Designing a minibinder against a Paraburkholderia phasin

The target is a phasin family protein from unclassified Paraburkholderia, or possibly one domain of it: MSLDTIHESDSATGAAFACAVELIAAFEKTTALNLQALAAWLRGQHTVMDAMLSASSLAEVIELESLHRQATTRKVYAYWRRVEEIAVETCIGLLVPIPEAFGTIPGIVGGGD

The starting binder: HEEEEEEEEEEEEEEEEELEELEEKLEELEEINKEFAAKLKAALREGNARFSALPPGASDEAKEEILEEVLEQLLAEYKVYYRRVSQV

Modelled complex:
Amino acid sequence: MSLDTIHESDSATGAAFACAVELIAAFEKTTALNLQALAAWLRGQHTVMDAMLSASSLAEVIELESLHRQATTRKVYAYWRRVEEIAVETCIGLLVPIPEAFGTIPGIVGGGD
Amino acid sequence: HEEEEEEEEEEEEEEEEELEELEEKLEELEEINKEFAAKLKAALREGNARFSALPPGASDEAKEEILEEVLEQLLAEYKVYYRRVSQV
């Protein structure tokens, strides 16, 4: 009886460590994403500004604005997709240690002929 | 007229250098964050290994000591991290 209690406590501790590791991994992925997005945005703004200052016609300025808006839209979608990927990866990583701490899924093991 | 052209070229070079410096700082921050995360994960994995190495029936004091040491390591890593970020 006390052995089962001790085992459950040790399993909960292992799950806590694994969850903390996953949350730290999410921190690393999120900060990398934000820094990379900021760098891309700064370089993009500088590039467009230089091009507009060098433009020789109104038609050229209008074309540059259209291309900039189009590129910005692609960056926003890529950023959001990466955010979604990180969230899914984190959720999956959090779900693995908990099932292993409290046992196996009988259907999976039972197929072990 | 030539003097004005030279000043504009110097300003453009200075602006590009400033952008490059910002990009370098962002890359440095990314590396600092990656190294911090790696150190935190290593400390947590070491703590878990120490818990797993405890004999059955280990006292609550032995478990608490491991947790306290892990927390102290995490705080020490955070202080290093904070100092590194503030120097960028």
């Amino acid at each position: 009886m006390s052995l089962d209690t001790i085992h459950e406590s040790d399993s909960a501790t292992g799950a806590a460590f694994a969850c903390a590791v996953e949350l730290i991994a999410a921190f690393e992925k999120t900060t990398a994403l934000n820094l990379q997005a900021l760098a891309a945005w700064l370089r993009g703004q500088h590039t467009v500004m230089d091009a507009m200052l060098s433009a020789s016609s109104l038609a050229e300025v209008i074309e540059l604005e259209s291309l900039h808006r189009q590129a910005t839209t692609r960056k926003v979608y890529a950023y959001w997709r990466r955010v979604e990927e990180i969230a899914v990866e984190t959720c999956i990583g959090l779900l693995v240690p908990i099932p292993e701490a409290f046992g196996t899924i009988p259907g999976i093991v039972g197929g072990g002929d | 007229h030539e003097e004005e052209e030279e000043e504009e070229e110097e300003e453009e070079e200075e602006e590009e250098e400033e952008l490059e410096e910002l990009e370098e700082k962002l890359e440095e921050l990314e590396e600092i964050n990656k190294e911090f995360a790696a150190k935190l994960k290593a400390a947590l994995r070491e703590g878990n290994a120490r818990f797993s190495a405890l004999p059955p029936g280990a006292s609550d004091e032995a478990k608490e000591e491991i947790l306290e040491e892990v927390l102290e390591q995490l705080l020490a890593e955070y202080k290093v991290y904070y100092r590194r970020v503030s120097q960028v």

All structures and outcomes here are computed predictions, untested by experiment.

Q: Binder L22 makes no steady contact with the target. What does the replacement L22V do?

A: The candidate is predicted to bind more tightly than the starting binder and becomes the incumbent, the design on which the next candidate is built and against which it is judged. V22 only grazes target L42, so the contacts do not explain the gain.

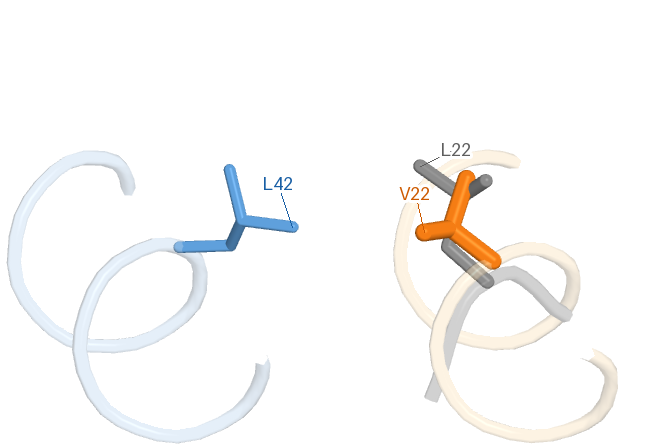
L22V beside target L42, with the old side chain in gray, the new one in orange and target residues in blue. The close-ups each come from a single predicted structure, whose polar contacts are dashed; the text follows the consensus of the predictions, so the two can differ.

Q: Binder N48 rests against target F17. What happens with N48H?

A: Predicted affinity is higher, and H48 is carried forward. The histidine keeps the contact with target F17 and also reaches G14. Glycine leaves an open spot on a helix surface, which the flat ring may cover while lying beside the phenylalanine. Elsewhere, binder N33 gains packing and a backbone hydrogen bond with target E28, and binder E30 shifts from target A32 to L35.

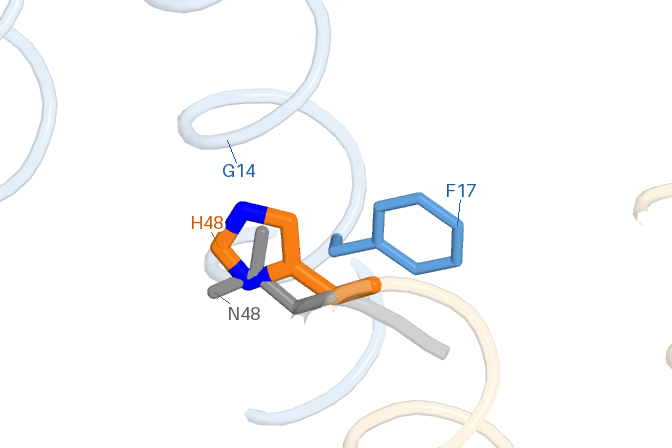
N48H with target G14 and F17.

Q: Binder E16 forms a salt bridge with target R43, while binder N33 hydrogen-bonds to the backbone of target E28 and sits against E28 and T31. How do E16Q and N33A fare together?

A: They are predicted to diminish binding greatly, so the incumbent stays. Q16 merely brushes target R43 and H46, and A33 keeps only target T31. Glutamine has no charge to pair with arginine, and alanine's side chain cannot form a hydrogen bond. Either loss could be responsible.

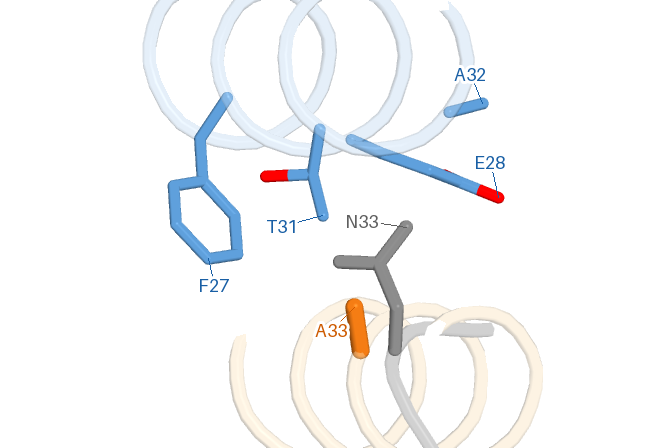
N33A with target F27, E28, T31 and A32.

Q: Binder E20 lightly touches target R43, and binder A37 lies against target E28. What follows from E20R with A37L?

A: This candidate is predicted to bind far more weakly and is set aside. It cannot be placed reliably on the target, so its contacts are unknown. An arginine might repel target R43, and a leucine might crowd a space that suits alanine, but the effects cannot be separated.

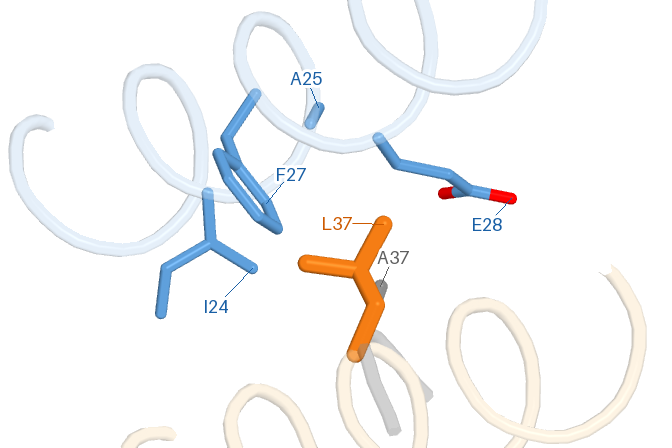
A37L, laid onto the incumbent's pose, with target I24, A25, F27 and E28.

Q: Binder K34 just reaches target E28, as binder G47 does target F17. What about K34D with G47A?

A: Predicted affinity is much lower, and neither replacement is kept. The modelled complex is too uncertain to show contacts. Aspartate could bring an unwelcome negative charge near target E28, or the added methyl group could interfere near target F17.

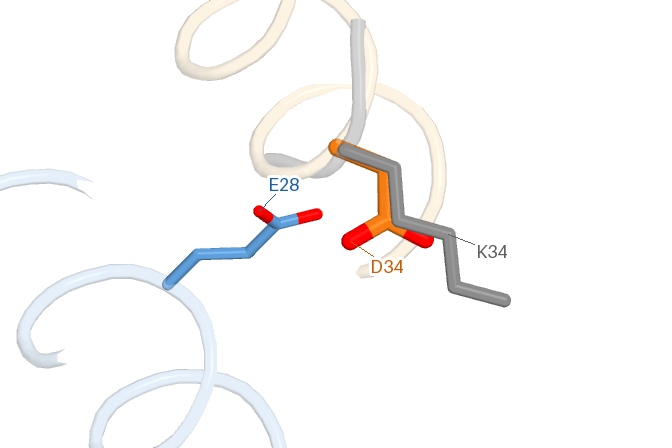
K34D with target E28.

Q: Binder L26 nestles against target L38 and A39. What is the effect of L26Q?

A: This single replacement is predicted to diminish binding sharply, and L26 stays. No dependable binding arrangement emerges. The target's leucine and alanine offer a nonpolar surface, where a glutamine would probably give up its hydrogen bonds to water without finding new partners.

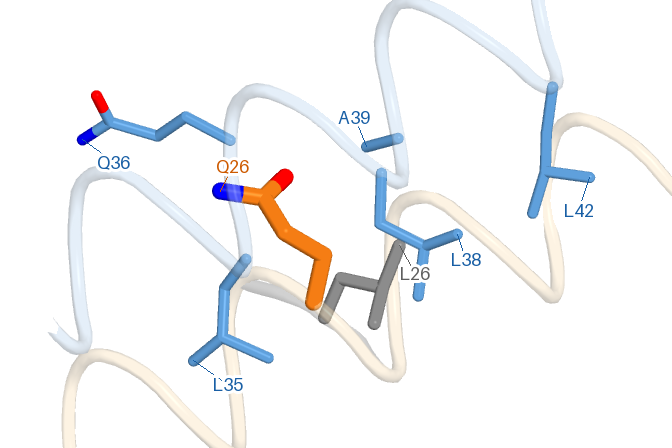
L26Q with target L35, Q36, L38, A39 and L42.

Q: Binder L19 lies across target L42, R43 and H46, and binder E30 leans on target L35. How does the pair L19E and E30D compare?

A: It is predicted to bind much more weakly than the incumbent and is dropped. Its position on the target is uncertain. Although target R43 is positive, a glutamate at binder position 19 may be a poor substitute for leucine's nonpolar packing. The shorter aspartate, which also favors helices less than glutamate, could contribute too.

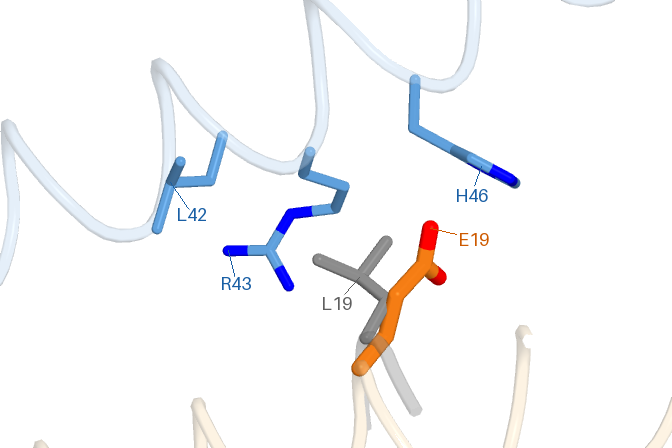
L19E with target L42, R43 and H46.

Q: Binder E23 makes a salt bridge with target R43, and binder L26 covers target L38 and A39. What comes of E23Q with L26M?

A: Predicted affinity is far lower, leaving the incumbent in place. There is no trustworthy pose to inspect. Both replacements are chemically modest, but glutamine removes a charge and methionine trades a branched shape for a flexible one. Either or both may matter.

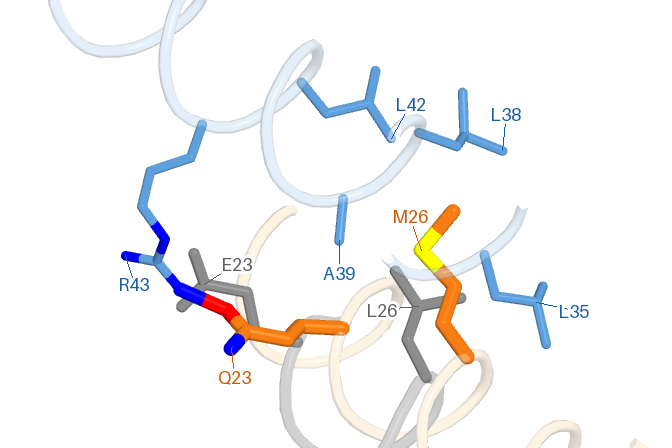
L26M and E23Q with target L35, L38, A39, L42 and R43.

Q: Binder E9 has no lasting target contact, and binder E12 sits near the like charge of target D50. What do E9L and E12R do?

A: Together they are predicted to boost binding, and both join V22 and H48 in the incumbent. R12 forms a salt bridge with target D50, while L9 remains without a steady partner. Turning repulsion into attraction is a plausible explanation, though this candidate does not separate the two replacements.

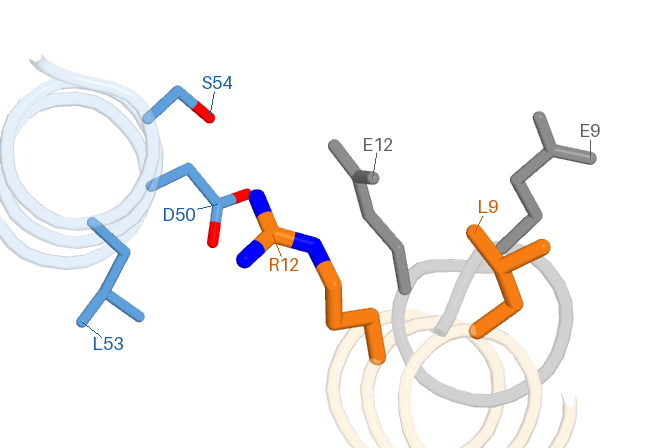
E12R and E9L with target D50, L53 and S54.

Q: Binder E23 still pairs with the charge of target R43. How does E23Y fare on its own?

A: The candidate is predicted to bind far more weakly, so E23 is retained. Tyrosine lies against target R43 but cannot form the salt bridge. Binder E16 also loses its bridge to that arginine, and binder L19 loses its packing with target L42 and R43. The bulky, neutral ring seems to unsettle the whole patch.

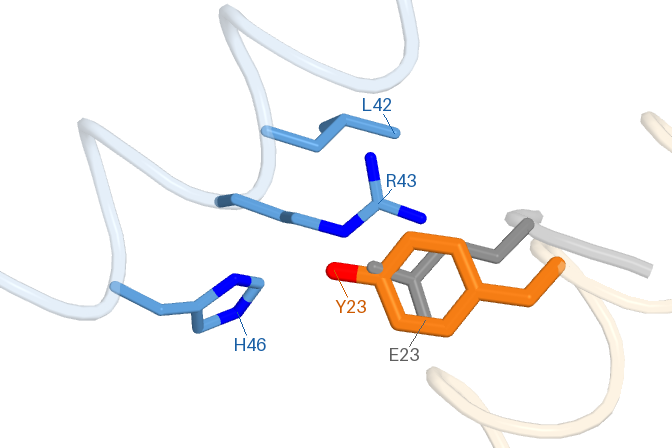
E23Y with target L42, R43 and H46.

Q: Binder H48 contacts target G14 and F17. What does H48L change?

A: Predicted affinity is lower, and the histidine stays. L48 touches target F17 but not G14, and binder F51 loses its contact with target F17. Binder E30 moves from target L35 to A32 and Q36. Since neither asparagine nor leucine packs against the target glycine, the ring's shape may count for more here than hydrophobicity.

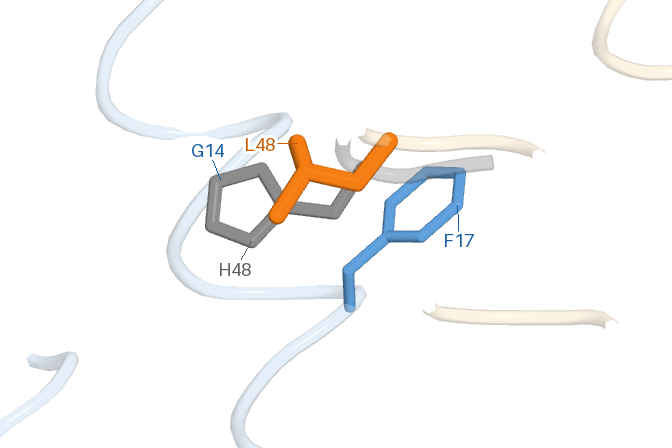
H48L with target G14 and F17.

Q: Binder L44 sits among target F17, A20, V21 and I24. How does L44A compare?

A: It is predicted to bind much more weakly, so the leucine remains. A44 only skims target F17 and V21. A lone methyl group is probably too small to fill this nonpolar hollow.

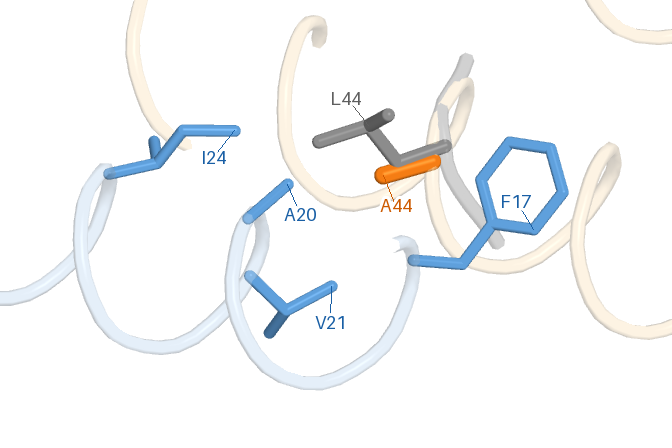
L44A with target F17, A20, V21 and I24.

Q: From the binder's second helix, L67 presses against target F17. What is the result of L67F?

A: It is predicted to diminish binding and is not adopted. F67 has no consistent target contact, binder N33 loses its hold on target E28, and binder E30 trades target L35 for A32 and Q36. The larger, rigid ring probably does not fit where leucine does, even with an aromatic partner nearby.

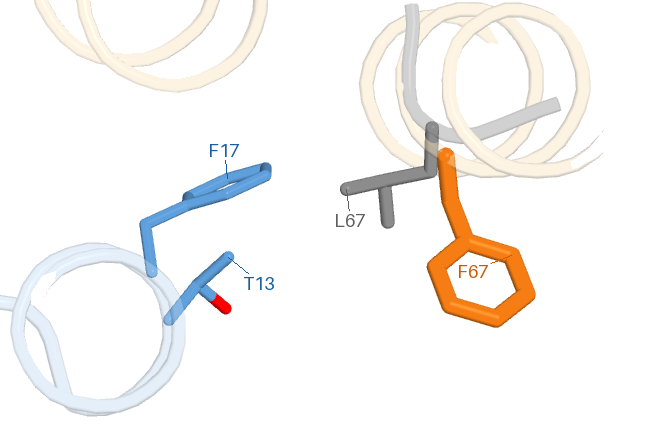
L67F with target T13 and F17.

Q: Binder R12 forms a salt bridge with target D50, and binder E30 rests on target L35. What happens with R12N and E30I?

A: The candidate is predicted to bind more weakly, and the incumbent stands. N12 finds no lasting partner on the target. I30 sits against target A32 and L35, but binder L29 loses target L35 and binder N33 loses target E28. The missing salt bridge, the disturbed neighbors or both may outweigh the new packing.

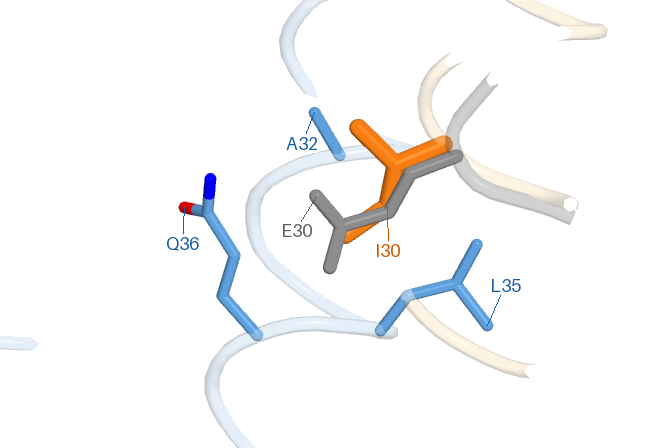
E30I with target A32, L35 and Q36.

Q: Binder E23 has its salt bridge to target R43, and binder F36 lies against target F27. What follows from E23Q with F36Y?

A: Predicted affinity is far lower, and both replacements are discarded. Q23 touches target A39 and R43, hydrogen-bonding to the alanine's backbone and to the arginine, while Y36 stays on target F27. However, binder E16 loses its bridge to target R43, binder E30 leaves target L35, and binder N33 loses its hydrogen bond to target E28. Neutral hydrogen bonds may not make up for charge pairing, though tyrosine's added hydroxyl could also carry a cost.

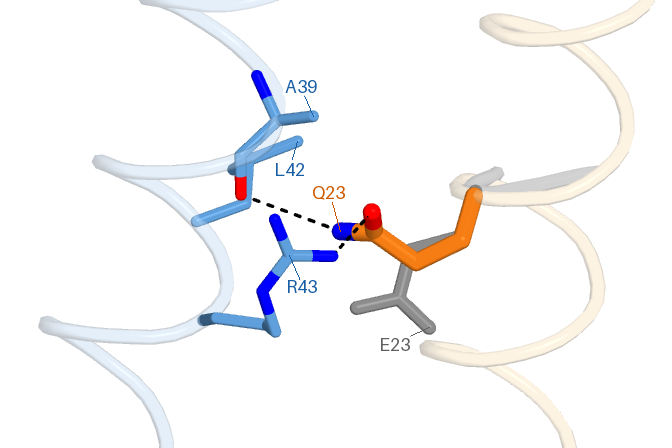
E23Q with target A39, L42 and R43.

Q: Binder V22 makes glancing contact with target L42. What does V22I do?

A: Predicted affinity is essentially unchanged, and the incumbent keeps V22. Isoleucine touches target L42 just as lightly, so its extra carbon appears to add little to the interface.

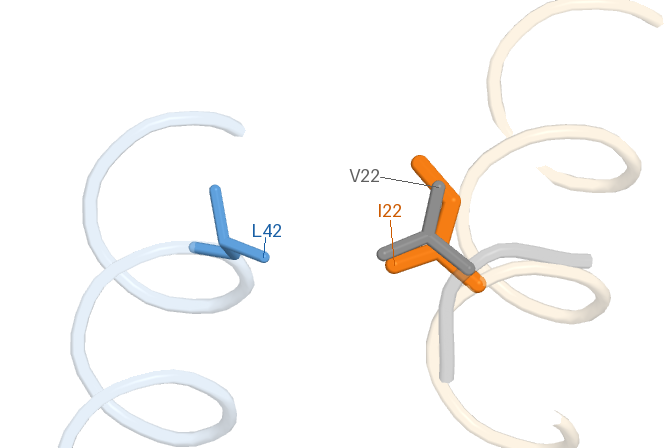
V22I with target L42.

Q: Binder R12 pairs with target D50, and binder L44 contacts target F17, A20, V21 and I24. How do R12K and L44A fare together?

A: They are predicted to diminish binding greatly, and neither is kept. K12 only brushes target D50 and S54, without the salt bridge, and A44 again scarcely reaches target F17 and V21. Since L44A alone gives a large predicted loss, it could account for this one, leaving the effect of lysine uncertain.

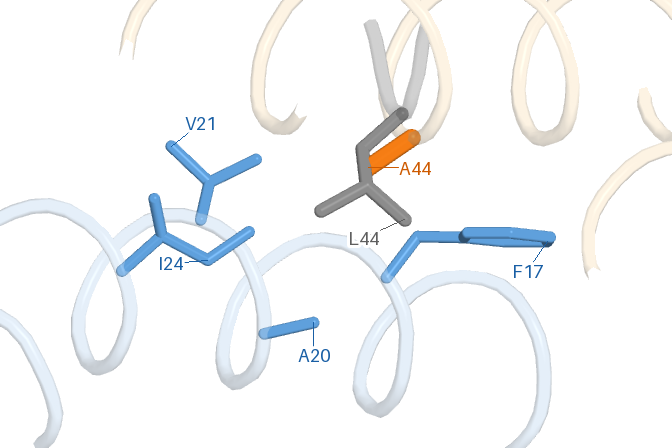
L44A with target F17, A20, V21 and I24.

The best design overall carries E9L, E12R, L22V and N48H. Its interface is modelled with confidence, and it is predicted to bind far more tightly than the starting binder.

Its sequence: HEEEEEEELEEREEEEEELEEVEEKLEELEEINKEFAAKLKAALREGHARFSALPPGASDEAKEEILEEVLEQLLAEYKVYYRRVSQV

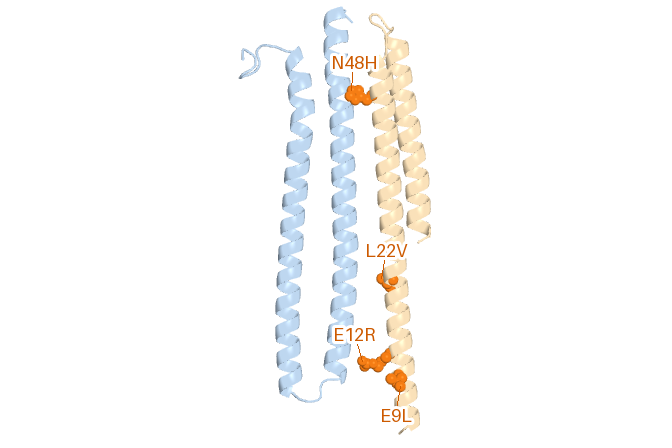
The whole final complex, with the target in pale blue, the binder in pale orange and the side chains that differ from the start as orange spheres.

Q: What does this target want from a binder?

A: The predictions favor a long helix that lays well-fitted nonpolar side chains along the target. The clearest cases are binder L26, against target L38 and A39, and binder L44, among target F17, A20, V21 and I24. Binder L19 probably serves a similar role, though it is changed only in a pair. Around target F17, the predictions prefer histidine to asparagine or leucine at binder position 48, and leucine to phenylalanine at 67. At binder position 22 they prefer valine or isoleucine to leucine, for no evident reason.

The favored design also matches the target's charges, with binder E16 and E23 at target R43 and binder R12 at target D50. Near target E28 it keeps the binder's hydrogen-bonding N33, positive K34 and small A37. Of these positions, only 23 is tested alone, so the other preferences are tentative.

The predictions argue against making binder position 26 polar, shrinking 44, enlarging 67 or giving up the negative charges that face target R43.